# Shaping a nanobody against a Sulfobacillus thioredoxin-like protein

The target is a thioredoxin-like fold domain-containing protein from Sulfobacillus.

Target sequence: MAFLSDRDRQTLAEMFRDLKFPVHLELFINPDQEWSQHAQGILSEVVGLMPDLLHLETYHLEKNRLLAALYGVTAVPCIILRDKNEDDSGIRIIGIPAGYEFAVLVEDILDVSTGRNRLREKSLHYIRNLERDITMQVFVTPT

Starting nanobody, numbered sequentially along the chain: QVQLVESGGGLVQPGRSLRLSCAASGYLRRLFETAWYRQAPGKQRELVASISYSGSTNYADSVKGRFTISRDNGKNTVYLQMNSLKPEDTAVYYCNVPLLGYWGQGTQVTVSS

The two are predicted to dock like this:
Amino acid sequence: MAFLSDRDRQTLAEMFRDLKFPVHLELFINPDQEWSQHAQGILSEVVGLMPDLLHLETYHLEKNRLLAALYGVTAVPCIILRDKNEDDSGIRIIGIPAGYEFAVLVEDILDVSTGRNRLREKSLHYIRNLERDITMQVFVTPT
Amino acid sequence: QVQLVESGGGLVQPGRSLRLSCAASGYLRRLFETAWYRQAPGKQRELVASISYSGSTNYADSVKGRFTISRDNGKNTVYLQMNSLKPEDTAVYYCNVPLLGYWGQGTQVTVSS
């Protein structure tokens, strides 16, 4: 079943016309966890809308402990954004990107792609890394 | 936490104007596609106007020429200017950002003598 509606795809396609430089999405998962599978599905559909500029790599947390430690990843699913130079943007999105968190993901992709958000990325990094994991876990209902 | 907050509703006489505002509270930095809907008692919620991310607008036939949807990127706010109001425009007006998947709580517009 598709994770994005046709309306969501049209909206994202319109917004992604603003993409300028490549964005590398690094997704850490537990492949046996339904929430990880959901996040992977959503991201696969998002990057598929603009495959020339949006690139997804998916890592099993337990098989990639050194890489996870390098990025500071301790919970899954976790999305990391890297810019055109493959530098870490500092952005972390933990949990399933749905609702508000999905809108934040889309904004972060656009900001990383255009380079607009370097000062704001520092501020967002602190807030997201500390608070968003708890919020996403509390509001997500398994189905 | 993000909320969509509608404001600007009220009681007005036929022929008068109102301006509704829709703002997202929170940390969003861009104006996403936004739509205004309305629901009169006993009726289904209907689309009134929409404005896309790129700024393209769409209107229901019943409001064309009287209502204008617009946005202020500096204030991250979407507006619905409602001119030449009629009793048939009486409804609760809701803003919706489809990508967020939420509705605001609505603002009442009542057009009556």

All structures and binding effects here are computed estimates that experiments would need to confirm.

## The binder's loops around target Met15 and Glu107

The first mutant changes binder tyrosine 53 to arginine and proline 98 to glutamate. Tyr53, in CDR2, lies against target Glu14 and Met15 and hydrogen-bonds to Asp18; Pro98, in CDR3, rests on target Arg7. Predicted affinity falls sharply relative to the start. No reliable complex emerges, so opposite charges on nearby target residues are apparently not enough.

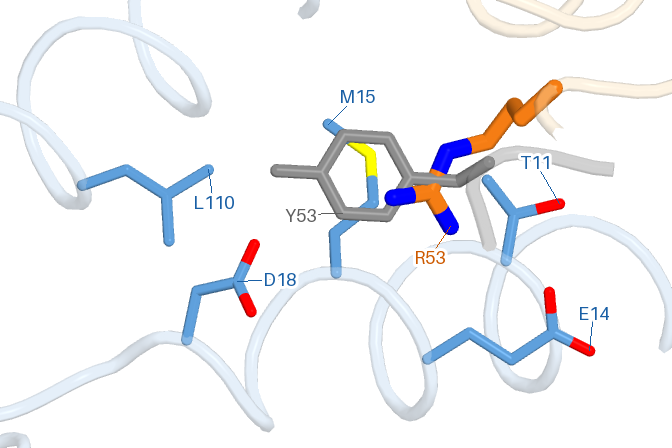
Tyrosine 53 to arginine near target Glu14, Met15 and Asp18, with the old side chain gray, the new one orange and target residues blue. Throughout, dashed lines are the polar contacts of just the one model drawn; some don't hold up in repeat predictions, and the text doesn't count them.

In CDR1, the next mutant takes leucine 28 to phenylalanine and arginine 30 to leucine. Leu28 contacts target Tyr100, Ala103 and Glu107, while Arg30 hydrogen-bonds to target Glu107 and forms a salt bridge with Asp111. In silico, this looks like a major downgrade. Its placement is uncertain, but leucine cannot keep that salt bridge.

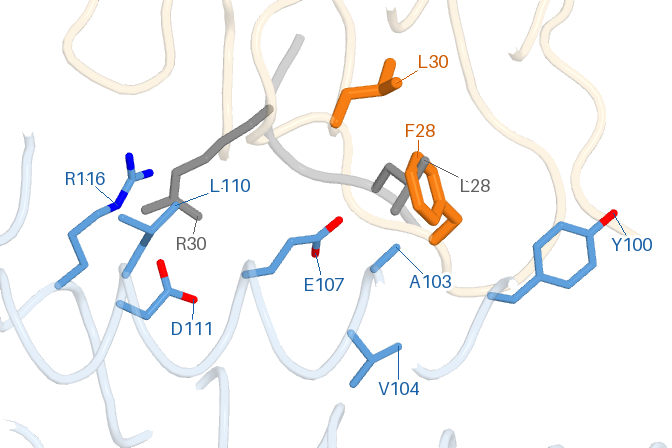
Leucine 28 to phenylalanine and arginine 30 to leucine, near target Tyr100, Glu107 and Asp111.

Tyrosine 27 to glycine comes with phenylalanine 32 to serine. Tyr27 makes a backbone hydrogen bond to target Tyr100, and Phe32 covers target Met15, Ala103 and Glu107. The pair is predicted to weaken binding greatly. No dependable structure results; removing two rings may cost both packing and loop shape.

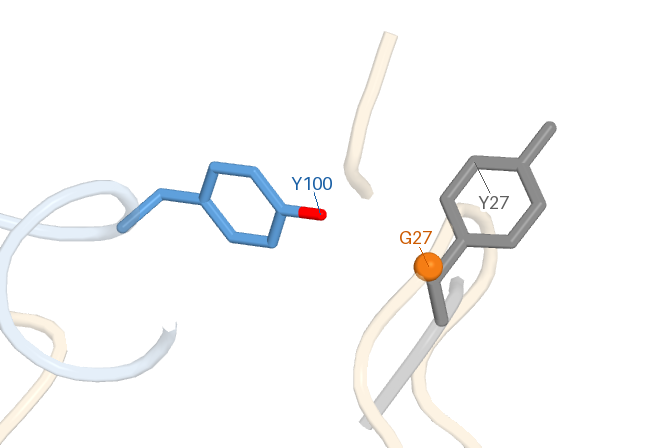
Tyrosine 27 to glycine, beside target Tyr100.

Another mutant combines tyrosine 53 to histidine, beside target Met15 and Asp18, with leucine 100 to isoleucine in CDR3. Binder Leu100 only grazes target Gly99, Tyr100 and Ala103. Against the start, still the best design so far, it loses on predicted affinity. The binding geometry is too uncertain to explain why.

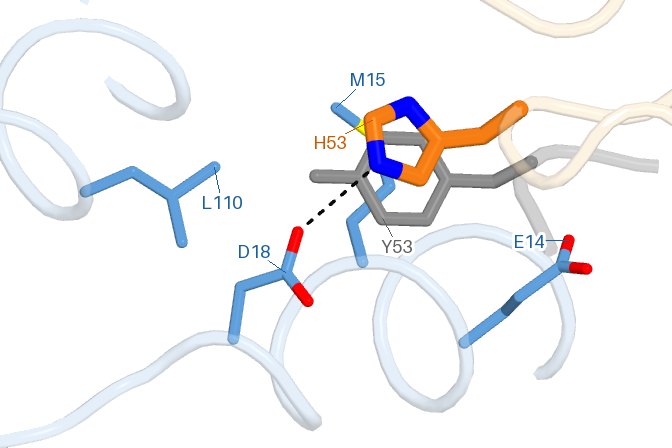
Tyrosine 53 to histidine, near target Glu14, Met15 and Asp18.

Next come phenylalanine 32 to tyrosine, between target Met15 and Glu107, and tyrosine 102 to tryptophan, at a CDR3 position that brushes target Tyr100. The modelled binder holds the target more firmly, and both mutations are kept. Tyr32 contacts target Met15, Val106 and Glu107 and adds a hydrogen bond to Glu107, while the larger Trp102 settles against target Tyr100 and Ala103. Together these gains probably outweigh the contacts lost by binder Tyr27 and Leu28.

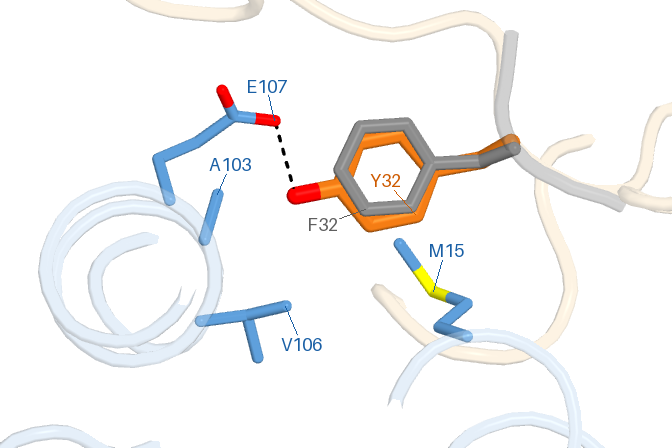
Phenylalanine 32 to tyrosine, among target Met15, Ala103, Val106 and Glu107.

## CDR1 and its charged partners

Tyrosine 32 to arginine replaces the ring beside target Met15, and glutamate 33 to aspartate shortens the side chain that pairs with target Arg7. The computed association seems to deteriorate badly. No clear arrangement is found, though a charge may sit poorly against target Met15 and Val106, and aspartate may fall short of Arg7.

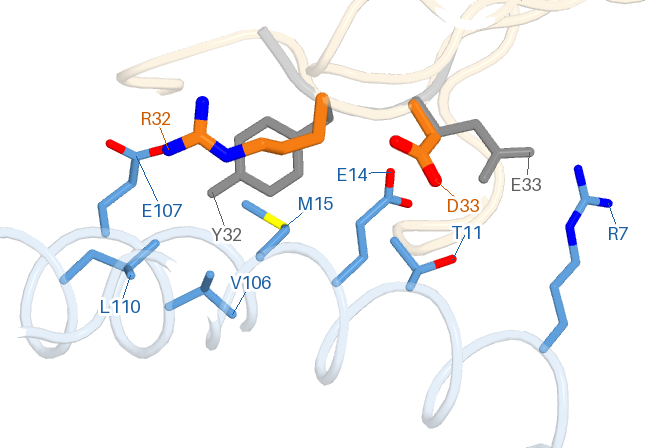
Tyrosine 32 to arginine and glutamate 33 to aspartate, overlaid on the earlier pose near target Arg7, Met15 and Glu107.

The following mutant changes arginine 30 to aspartate and glutamate 33 to glutamine. Arg30 now forms salt bridges with target Glu107 and Asp111, as Glu33 does with target Arg7. Expected affinity drops far below that of the best design so far. The complex is unresolved, but Asp30 would plausibly repel those acids, and neutral glutamine cannot form a salt bridge.

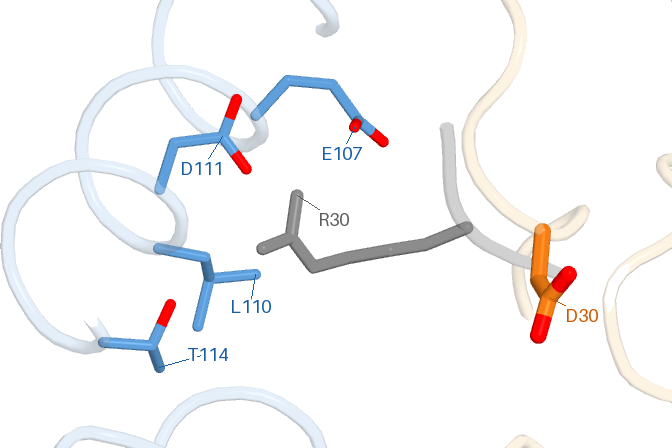
Arginine 30 to aspartate, overlaid on the earlier pose near target Glu107, Leu110 and Asp111.

Leucine 28 to proline is paired with glycine 101 to valine in CDR3. Leu28 now only skims target Ala103 and Glu107, and Gly101 has no steady partner. Computationally, this looks like a large step down. Both new residues touch the target lightly, and binder Tyr27 even gains contacts with target Glu107 and Asp108. The contacts do not explain the loss; restricted loop backbones might.

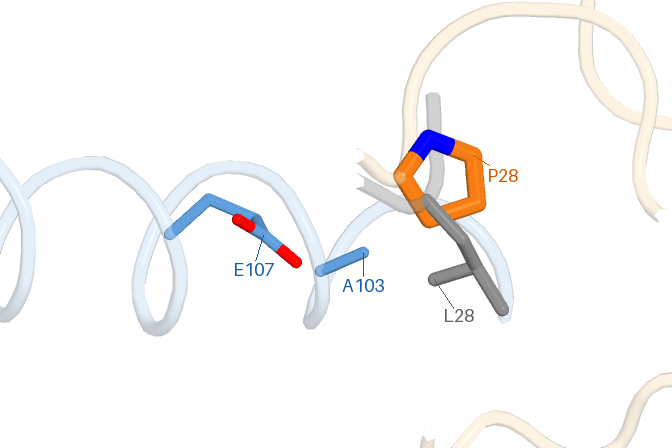
Leucine 28 to proline, near target Ala103 and Glu107.

Next are arginine 29 to lysine and leucine 100 to proline. Arg29 forms salt bridges with target Glu107, Asp108 and Asp111, while Leu100 now sits against target Phe102 and Ala103. These mutations are predicted to weaken binding severely, leaving no trustworthy structure. Lysine may span the acids less well than arginine's broad guanidinium group, or proline may distort CDR3.

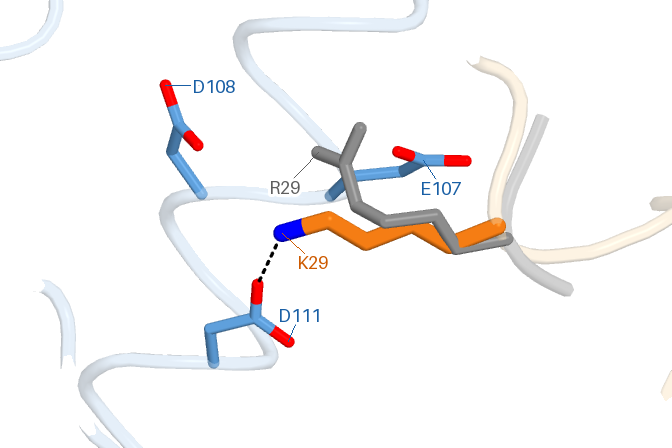
Arginine 29 to lysine, near target Glu107, Asp108 and Asp111.

Leucine 28 to arginine alters a light contact with target Ala103 and Glu107, and glutamate 33 to tryptophan replaces the partner of target Arg7. Against the best design so far, this mutant loses heavily on modelled affinity. Its position is unclear, but like both earlier mutants at position 33, it gives up a glutamate that seems well matched to Arg7.

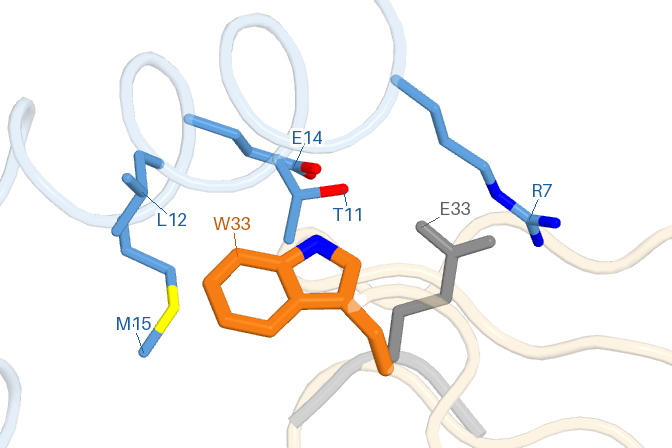
Glutamate 33 to tryptophan, overlaid on the earlier pose near target Arg7, Thr11 and Glu14.

## CDR3, CDR2 and the edge of CDR1

Tyrosine 27 to lysine accompanies leucine 100 to tyrosine. Tyr27 just reaches target Val104, and Leu100 rests on target Phe102 and Ala103. The binder is predicted to hold the target much less firmly. Lys27 finds no lasting contact, while the new tyrosine keeps leucine's partners, so the contacts explain little of the drop.

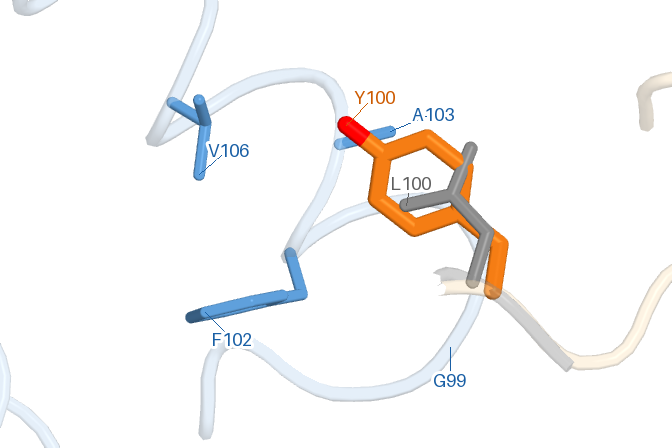
Leucine 100 to tyrosine, near target Phe102, Ala103 and Val106.

The next mutant takes tyrosine 53 to tryptophan and glycine 101 to arginine. Tyr53 lies across target Glu14, Met15 and Asp18, whereas Gly101 makes no consistent contact. The modelled association seems to improve, and both mutations carry forward. Trp53 keeps those partners, including the hydrogen bond to Asp18, and reaches target Leu110; Arg101 gains a salt bridge with target Asp8. The broader ring, the new charge pair or both could be responsible.

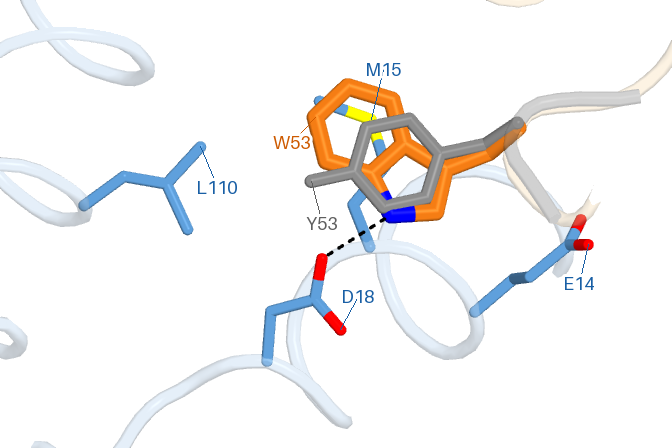
Tyrosine 53 to tryptophan, among target Glu14, Met15, Asp18 and Leu110.

Tyrosine 27 to phenylalanine comes with arginine 29 to alanine. Tyr27 now leans on target Val104, and Arg29 still engages target Glu107, Asp108 and Asp111. Computed affinity falls steeply relative to the best design so far. There is no convincing complex, but losing arginine's salt bridges is a likely cause.

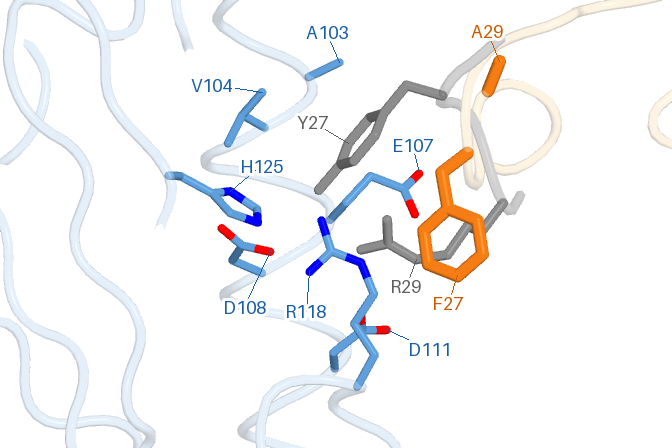
Tyrosine 27 to phenylalanine and arginine 29 to alanine, overlaid on the earlier pose near target Val104, Glu107, Asp108 and Asp111.

Tyrosine 32 to phenylalanine restores the original ring beside target Glu107, while proline 98 to tyrosine enlarges a residue that grazes target Arg7 and Asp8. In silico, this looks like a substantial downgrade. Phe32 keeps its packing but lacks the hydrogen bond to Glu107. Tyr98 gains hydrogen bonds to target Asp8, yet binder Leu99 loses its packing against target Thr11 and Leu12, as Leu100 does against target Phe102. New contacts may thus come at their neighbors' expense.

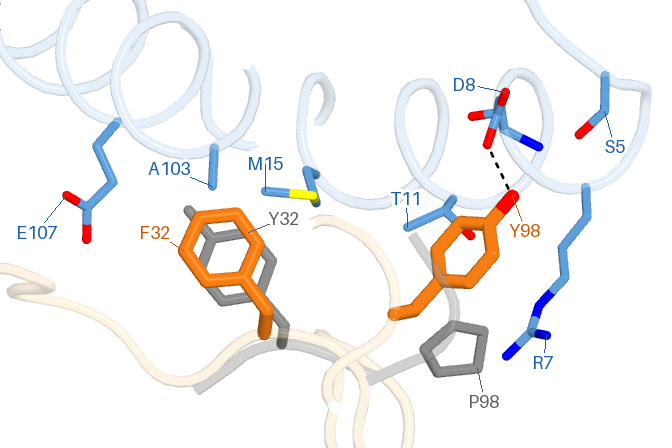
Tyrosine 32 to phenylalanine and proline 98 to tyrosine, near target Arg7, Asp8, Met15 and Glu107.

Another mutant changes tyrosine 27 to asparagine and arginine 30 to glycine. Tyr27 contacts target Val104; Arg30 lies against target Leu110 and pairs with Glu107 and Asp111. The mutations are expected to weaken binding greatly. No settled pose emerges, though glycine would forfeit the salt bridges and might loosen CDR1.

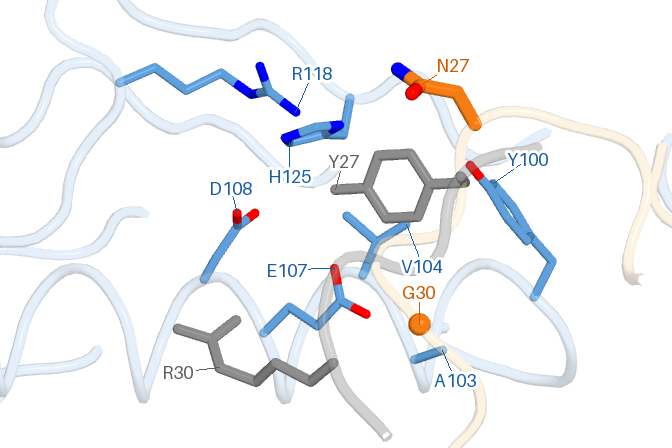
Tyrosine 27 to asparagine and arginine 30 to glycine, near target Val104, Glu107 and Asp108.

Leucine 99 to asparagine joins leucine 100 to tyrosine. Leu99 nestles among target Asp8, Thr11, Leu12, Met15 and Phe102, with Leu100 against target Phe102 and Ala103. The modelled binder holds on far less firmly. It cannot be placed reliably, but polar groups probably suit this largely hydrophobic patch poorly.

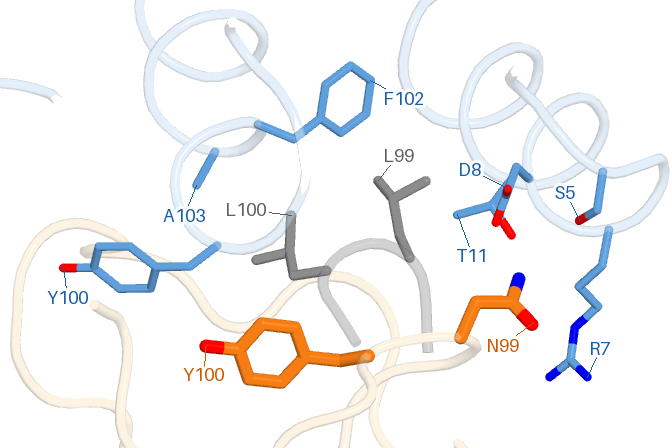
Leucine 99 to asparagine and leucine 100 to tyrosine, overlaid on the earlier pose near target Asp8, Thr11, Phe102 and Ala103.

Tyrosine 27 to leucine, beside target Val104, is combined with leucine 100 to phenylalanine, against target Phe102 and Ala103. The predicted association seems to improve, and both mutations are kept. Leu27 only brushes target Glu107, while Phe100 retains leucine's partners and adds target Val106. Binder Arg30 also regains a hydrogen bond to the backbone of Glu107. A ring without tyrosine's hydroxyl may suit position 100, although no mutant isolates that effect.

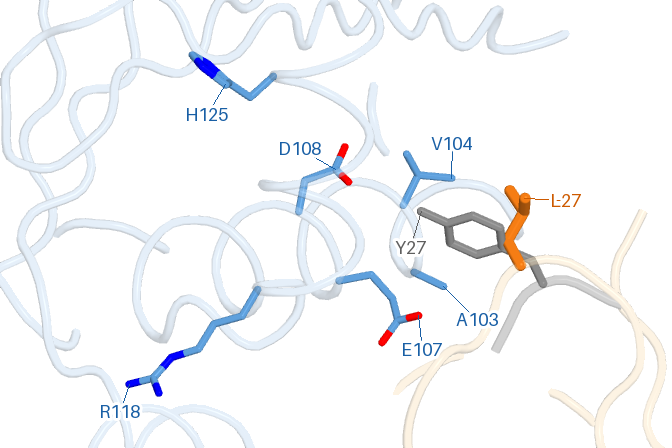
Tyrosine 27 to leucine, near target Val104, Glu107 and Asp108.

## The whole interface

The best design overall carries Leu27, Tyr32, Trp53, Phe100, Arg101 and Trp102, and is predicted to bind far better than the start.

Final sequence: QVQLVESGGGLVQPGRSLRLSCAASGLLRRLYETAWYRQAPGKQRELVASISWSGSTNYADSVKGRFTISRDNGKNTVYLQMNSLKPEDTAVYYCNVPLFRWWGQGTQVTVSS

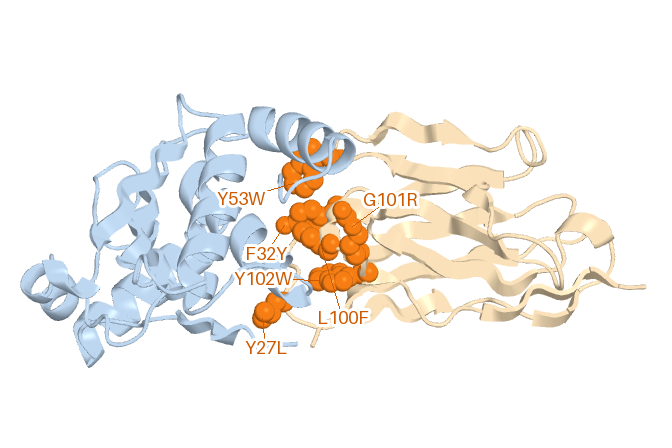
The final complex, with the target pale blue, the binder pale orange and side chains that differ from the start as orange spheres.

The predictions favor a hydrophobic center bordered by matched charges. At the center, binder Leu99 and Phe100 cover the patch formed by target Leu12, Met15, Phe102, Ala103 and Val106, with binder Trp102 alongside. Positions 32 and 53 favor aromatic rings that also donate hydrogen bonds: tyrosine to target Glu107 and tryptophan to target Asp18.

Around them, binder Arg29 and Arg30 meet the target's acidic Glu107, Asp108 and Asp111. Binder Glu33 pairs with target Arg7 and binder Arg101 with target Asp8, while binder Ser52 and Ser54, never varied, hydrogen-bond to target Glu14.

Because the mutations come in pairs, each preference is an inference. Still, the predictions argue against replacing the charged residues of CDR1, even conservatively, putting polar groups at positions 99 and 100, crowding position 98, or introducing proline into the loops.